Interviewer: The target is Antitoxin: MTKQRYGRPSTGQKGNNRPTVVISRENYDEVDNLSLGTGMSRSAIIDYFISEGLKRARIEEVVIKTKRLVLED

The starting antibody Fv, numbered sequentially along each chain, is: VH: EVKLLESGPGLVAPSESLSITCTISGFSITDNDISWIRQPPGKGLEWLGVIWSDGNTYFNSLFKSRLSITRDNSKSQVFLEMDSLQTDDTAMYYCAKLFTDDDKDYWGQGTSVTVSS VL: EIVMTQSPKFMSTSIGDRVNITCKATQNILGFVTWYQQKPGQSPQALIFLASRRFTGVPARFTGSGSGTDFTLTINNVKSEDLADYFCLQIYSPEKTFGSGTKLEIK

Designer: All the structures and effects described here are computed predictions, not measurements.

Interviewer: What does light Ile91→Gln do? The isoleucine only grazes target Gly37, Thr38 and Met40.

Designer: The variant comes out behind in the prediction, and no reliable pose emerges. A polar amide may be poorly suited to a spot beside the target's methionine.

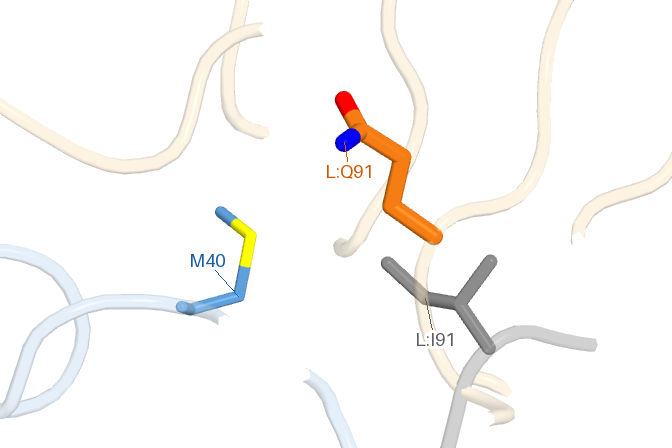
Light Ile91→Gln near target Met40, with the old side chain gray, the new one orange and the target's residues blue. Here and below, any dashes link polar atoms that lie close in one sampled model; the discussion ignores those that don't recur across predictions.

Interviewer: And light Leu30→Phe, where the leucine rests against target Leu34 and Phe49?

Designer: Predicted binding is improved, and this becomes the reference. The new ring touches target Phe49 but not Leu34, and light Phe32 now reaches that phenylalanine too. Clustering aromatic rings probably makes the hydrophobic packing more effective.

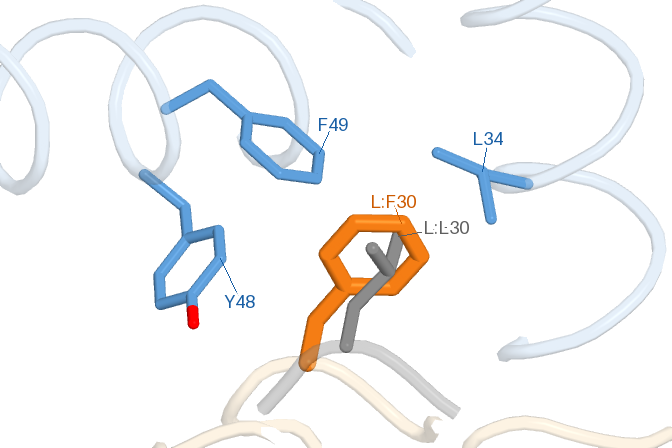
Light Leu30→Phe with target Leu34, Tyr48 and Phe49.

Interviewer: Heavy Asp101 lies against target Met40 and Ser41 and hydrogen-bonds to the serine's backbone. What about Asp101→Asn?

Designer: Predicted binding is essentially unchanged, so aspartate stays. Asparagine bonds to the backbone of target Gly39 and Ser41 and still touches Met40. The negative charge seems dispensable.

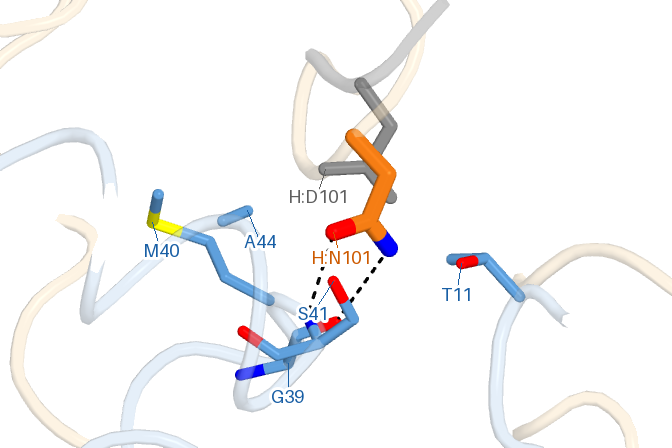
Heavy Asp101→Asn with target Thr11, Gly39, Met40, Ser41 and Ala44.

Interviewer: Light Phe32 contacts target Thr38, Met40, Ile45, Tyr48 and Phe49. How does Phe32→Ile fare?

Designer: The modelled interface deteriorates. Isoleucine keeps only target Thr38. It is hydrophobic too, but apparently lacks the reach and broad face needed to span this patch.

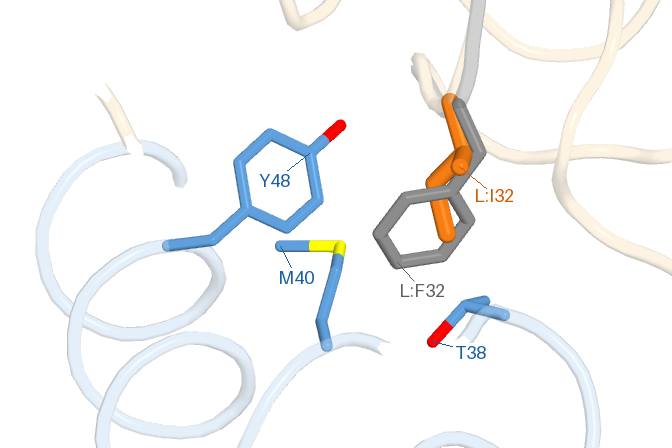
Light Phe32→Ile with target Thr38, Met40 and Tyr48, the old binder overlaid on the new pose.

Interviewer: What happens with light Tyr92→Met? The tyrosine leans on target Leu34.

Designer: The prediction comes out level, and tyrosine is kept. The pose shifts, with methionine still against target Leu34 and its backbone bonding to that of Thr38. A long nonpolar chain can apparently stand in for the ring.

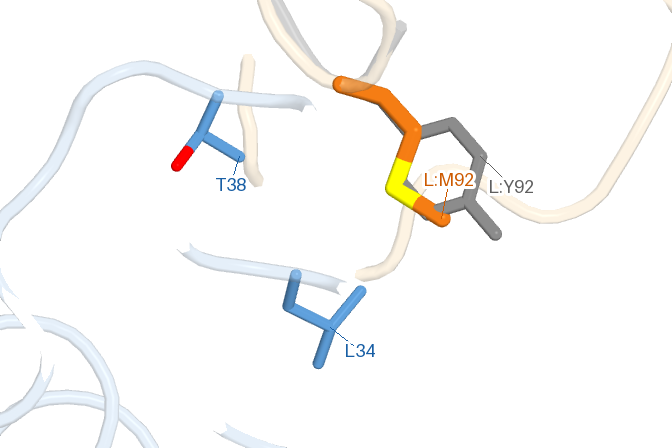
Light Tyr92→Met with target Leu34 and Thr38.

Interviewer: What about light Ile91→Asn, at that faint contact with target Gly37, Thr38 and Met40?

Designer: Computed binding goes down. Asparagine touches target Thr38 and bonds to its backbone, but light Lys96 loses its own bond there, and heavy Thr100 leaves target Met40. The amide may simply compete with an existing partner.

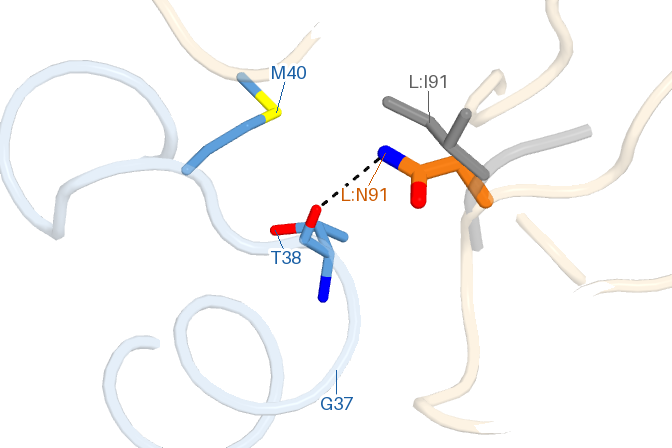
Light Ile91→Asn with target Gly37, Thr38 and Met40.

Interviewer: Heavy Thr100 sits against target Gly39 and Met40. What follows from Thr100→Ser?

Designer: There is no real change in predicted binding, and threonine remains. Serine hardly reaches either residue, but the pose moves and heavy Phe99 settles onto target Met40, perhaps making up for the missing methyl group.

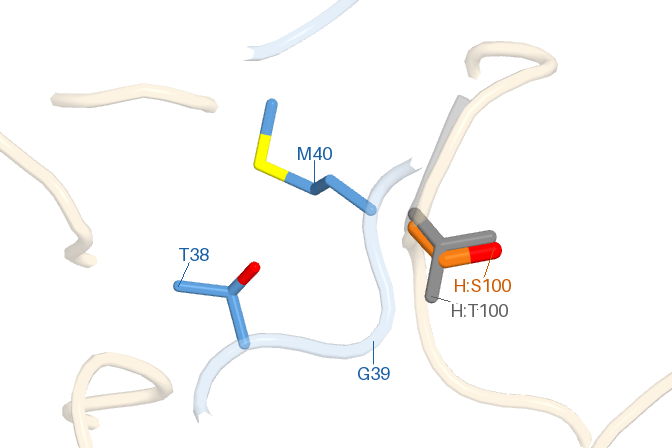
Heavy Thr100→Ser with target Thr38, Gly39 and Met40.

Interviewer: The backbone of light Gly31 hydrogen-bonds to target Tyr48. What does Gly31→His do?

Designer: It is expected to hurt badly. No dependable pose is found, so contacts cannot explain it. Glycine may permit a close approach or a loop shape that a side chain disturbs.

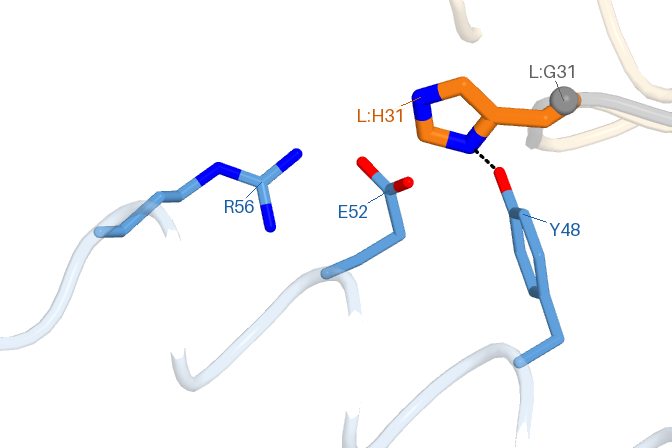
Light Gly31→His with target Tyr48, Glu52 and Arg56.

Interviewer: And light Tyr92→Ser, replacing the ring that meets target Leu34?

Designer: Predicted binding is reduced. In a shifted pose, serine makes a backbone-to-backbone bond with target Thr38 but misses Leu34. Methionine made both contacts, which suggests that covering the leucine matters.

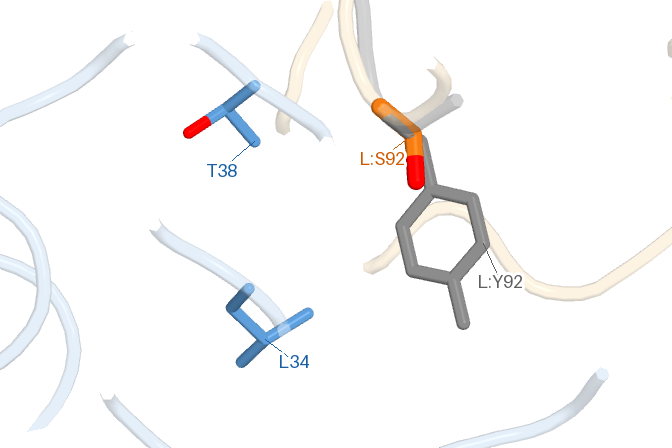
Light Tyr92→Ser with target Leu34 and Thr38.

Interviewer: Heavy Asp33 has no consistent contact with the target. What about Asp33→Asn?

Designer: The modelled interface improves, giving a new reference. Asparagine only brushes target Gly39, but the pose adjusts and heavy Trp52 comes to rest on target Leu36 and Gly39. Removing a negative charge may ease the approach to the backbone carbonyls there.

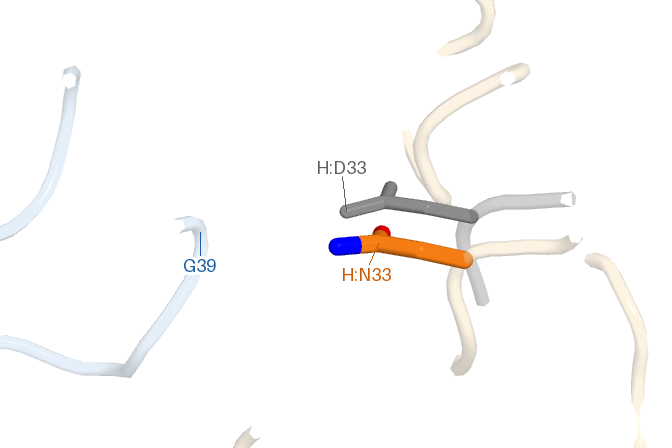
Heavy Asp33→Asn with target Gly39.

Interviewer: In this reference, light Tyr92 touches target Leu34 and shares a backbone bond with Thr38. How does Tyr92→Ala compare?

Designer: It comes out behind in the prediction. The backbone bond survives, but alanine does not reach target Leu34. Light Phe30 picks up that contact, seemingly without compensating.

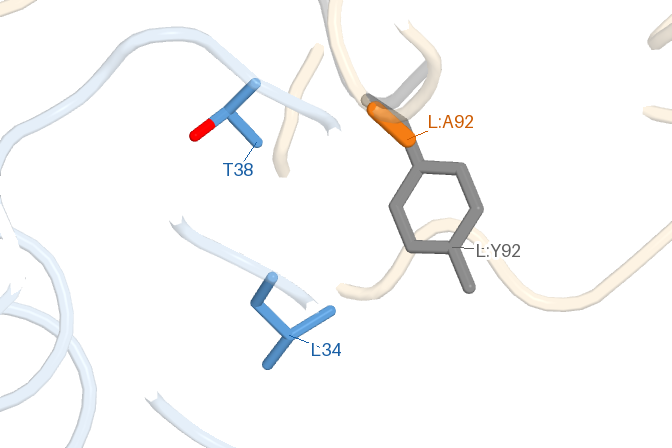
Light Tyr92→Ala with target Leu34 and Thr38.

Interviewer: And light Tyr92→Trp, starting from those same two contacts?

Designer: Computed binding drops steeply. Tryptophan keeps target Leu34 but loses the Thr38 bond. Heavy Thr100 leaves target Gly39 and Met40, and heavy Asp101 loses its bond to the target Ser41 backbone. Light Arg53 gains a salt bridge to target Asp47 and a bond to Ser51, while light Ile91 presses on target Met40. The larger ring probably pushes the heavy-chain loop out of position.

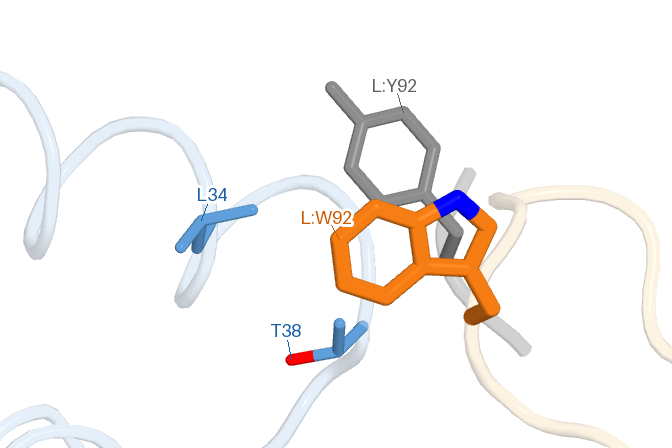
Light Tyr92→Trp with target Leu34 and Thr38.

Interviewer: What does heavy Trp52→Arg do, given that the tryptophan lies on target Leu36 and Gly39?

Designer: This mutation is expected to help, and it joins the reference. Arginine hydrogen-bonds to the backbone of target Leu36 and Gly37, at the end of a helix. Helix ends of this kind expose carbonyl oxygens, which likely suit a positively charged donor better than a ring.

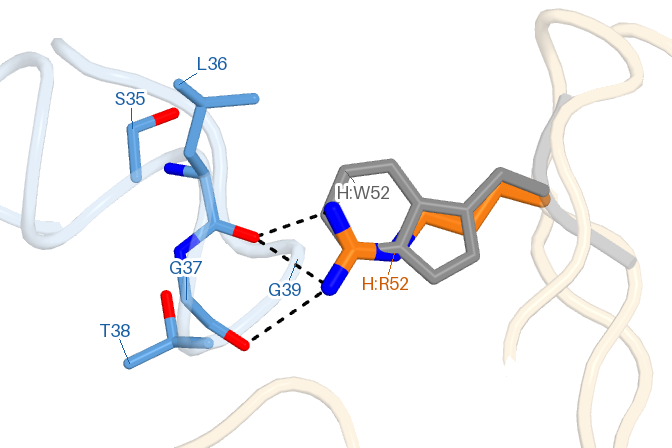
Heavy Trp52→Arg with target Ser35, Leu36, Gly37, Thr38 and Gly39.

Interviewer: Light Phe32 still spans target Thr38, Met40, Ile45, Tyr48 and Phe49. What about Phe32→Val?

Designer: The modelled interface deteriorates severely. Valine scarcely touches target Thr38, and the pose shifts. Heavy Arg52 loses both backbone bonds, and heavy Thr100 loses target Met40. Heavy Asn33 gains a bond to the target Leu36 backbone, and light Ile91 closes on target Thr38. The phenylalanine seems to anchor the whole arrangement.

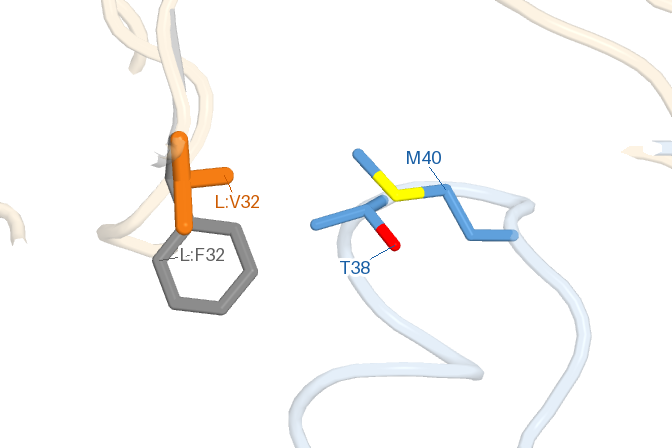
Light Phe32→Val with target Thr38 and Met40, the old binder overlaid on the new pose.

Interviewer: How does light Gly31→Phe fare, at the backbone bond to target Tyr48?

Designer: Predicted binding is reduced. The ring contacts target Tyr48, Phe49 and Glu52. Heavy Phe99 and light Phe49 also reach target Tyr48, and light Phe30 reaches target Leu34. But the glycine's bond disappears, light Phe32 loses target Ile45 and Tyr48, and heavy Asp101 loses a bond to target Ser41. The added bulk probably displaces more useful contacts than it creates.

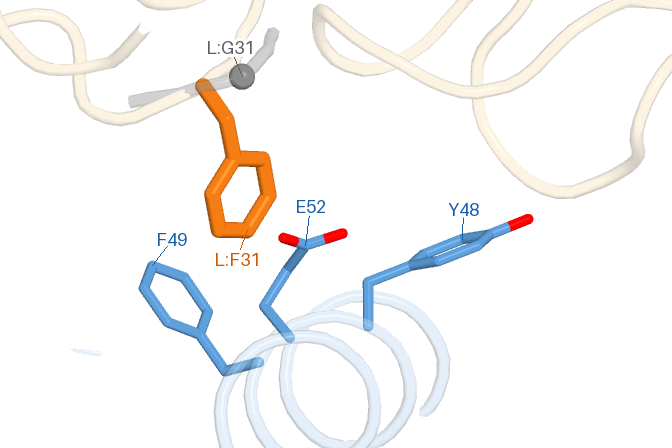
Light Gly31→Phe with target Tyr48, Phe49 and Glu52.

Interviewer: And light Ile91→Phe, where isoleucine still just skims target Gly37, Thr38 and Met40?

Designer: Computed binding holds about steady, so isoleucine stays. The ring rests on target Thr38 and Met40, while heavy Phe99 loses that methionine and heavy Asp101 loses a bond to target Ser41. The changes may cancel. Unlike either amide, a nonpolar replacement is tolerated.

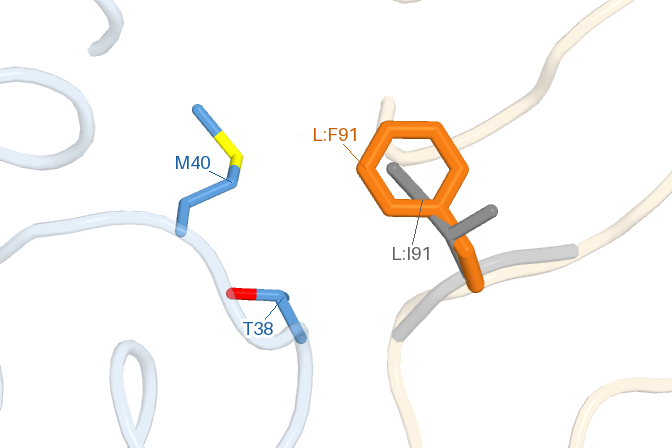
Light Ile91→Phe with target Thr38 and Met40.

Interviewer: What about light Tyr92→Asn, with the tyrosine against target Leu34 and backbone-bonded to Thr38?

Designer: It is expected to hurt. The backbone bond persists, but target Leu34 passes to light Phe30. Heavy Phe99 loses target Met40, and heavy Asp101 loses a bond to target Ser41. Like serine and alanine, asparagine seems to offer too little nonpolar surface.

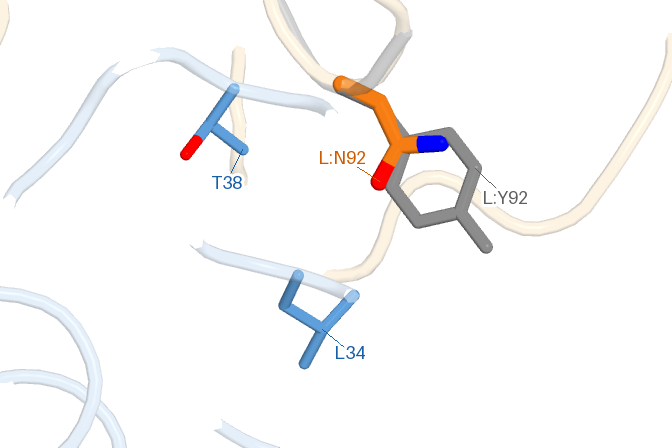
Light Tyr92→Asn with target Leu34 and Thr38.

Interviewer: Which design is best overall?

Designer: The one carrying light Leu30→Phe + heavy Asp33→Asn + heavy Trp52→Arg. It comes out far ahead of the start in the prediction, with moderate confidence in its interface. Its sequence is: VH: EVKLLESGPGLVAPSESLSITCTISGFSITDNNISWIRQPPGKGLEWLGVIRSDGNTYFNSLFKSRLSITRDNSKSQVFLEMDSLQTDDTAMYYCAKLFTDDDKDYWGQGTSVTVSS VL: EIVMTQSPKFMSTSIGDRVNITCKATQNIFGFVTWYQQKPGQSPQALIFLASRRFTGVPARFTGSGSGTDFTLTINNVKSEDLADYFCLQIYSPEKTFGSGTKLEIK

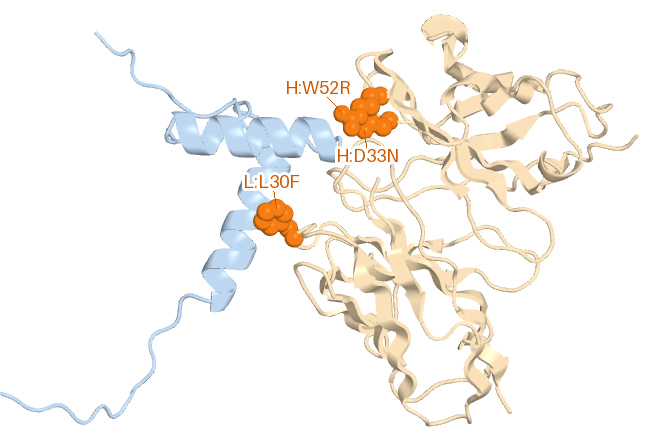
The final complex, with the target pale blue, the binder pale orange and the side chains that differ from the start as orange spheres.

Interviewer: So what does this target want from a binder?

Designer: The predictions favor aromatic packing on its hydrophobic patch. Light Phe32 spans target Thr38, Met40, Ile45, Tyr48 and Phe49, with light Phe30 alongside and light Gly31 bonding to target Tyr48. Light 92 needs tyrosine or methionine to cover target Leu34, and light 91 does best when nonpolar.

They also favor hydrogen-bond donors facing the target backbone from Leu36 to Gly39, supplied by heavy Arg52, heavy Asn33 and light Lys96. Heavy 100 and 101, beside target Met40, tolerate conservative swaps.

They argue against small branched residues at light 32, rings at light 31, amides at light 91, short side chains or tryptophan at light 92, and a negative charge at heavy 33.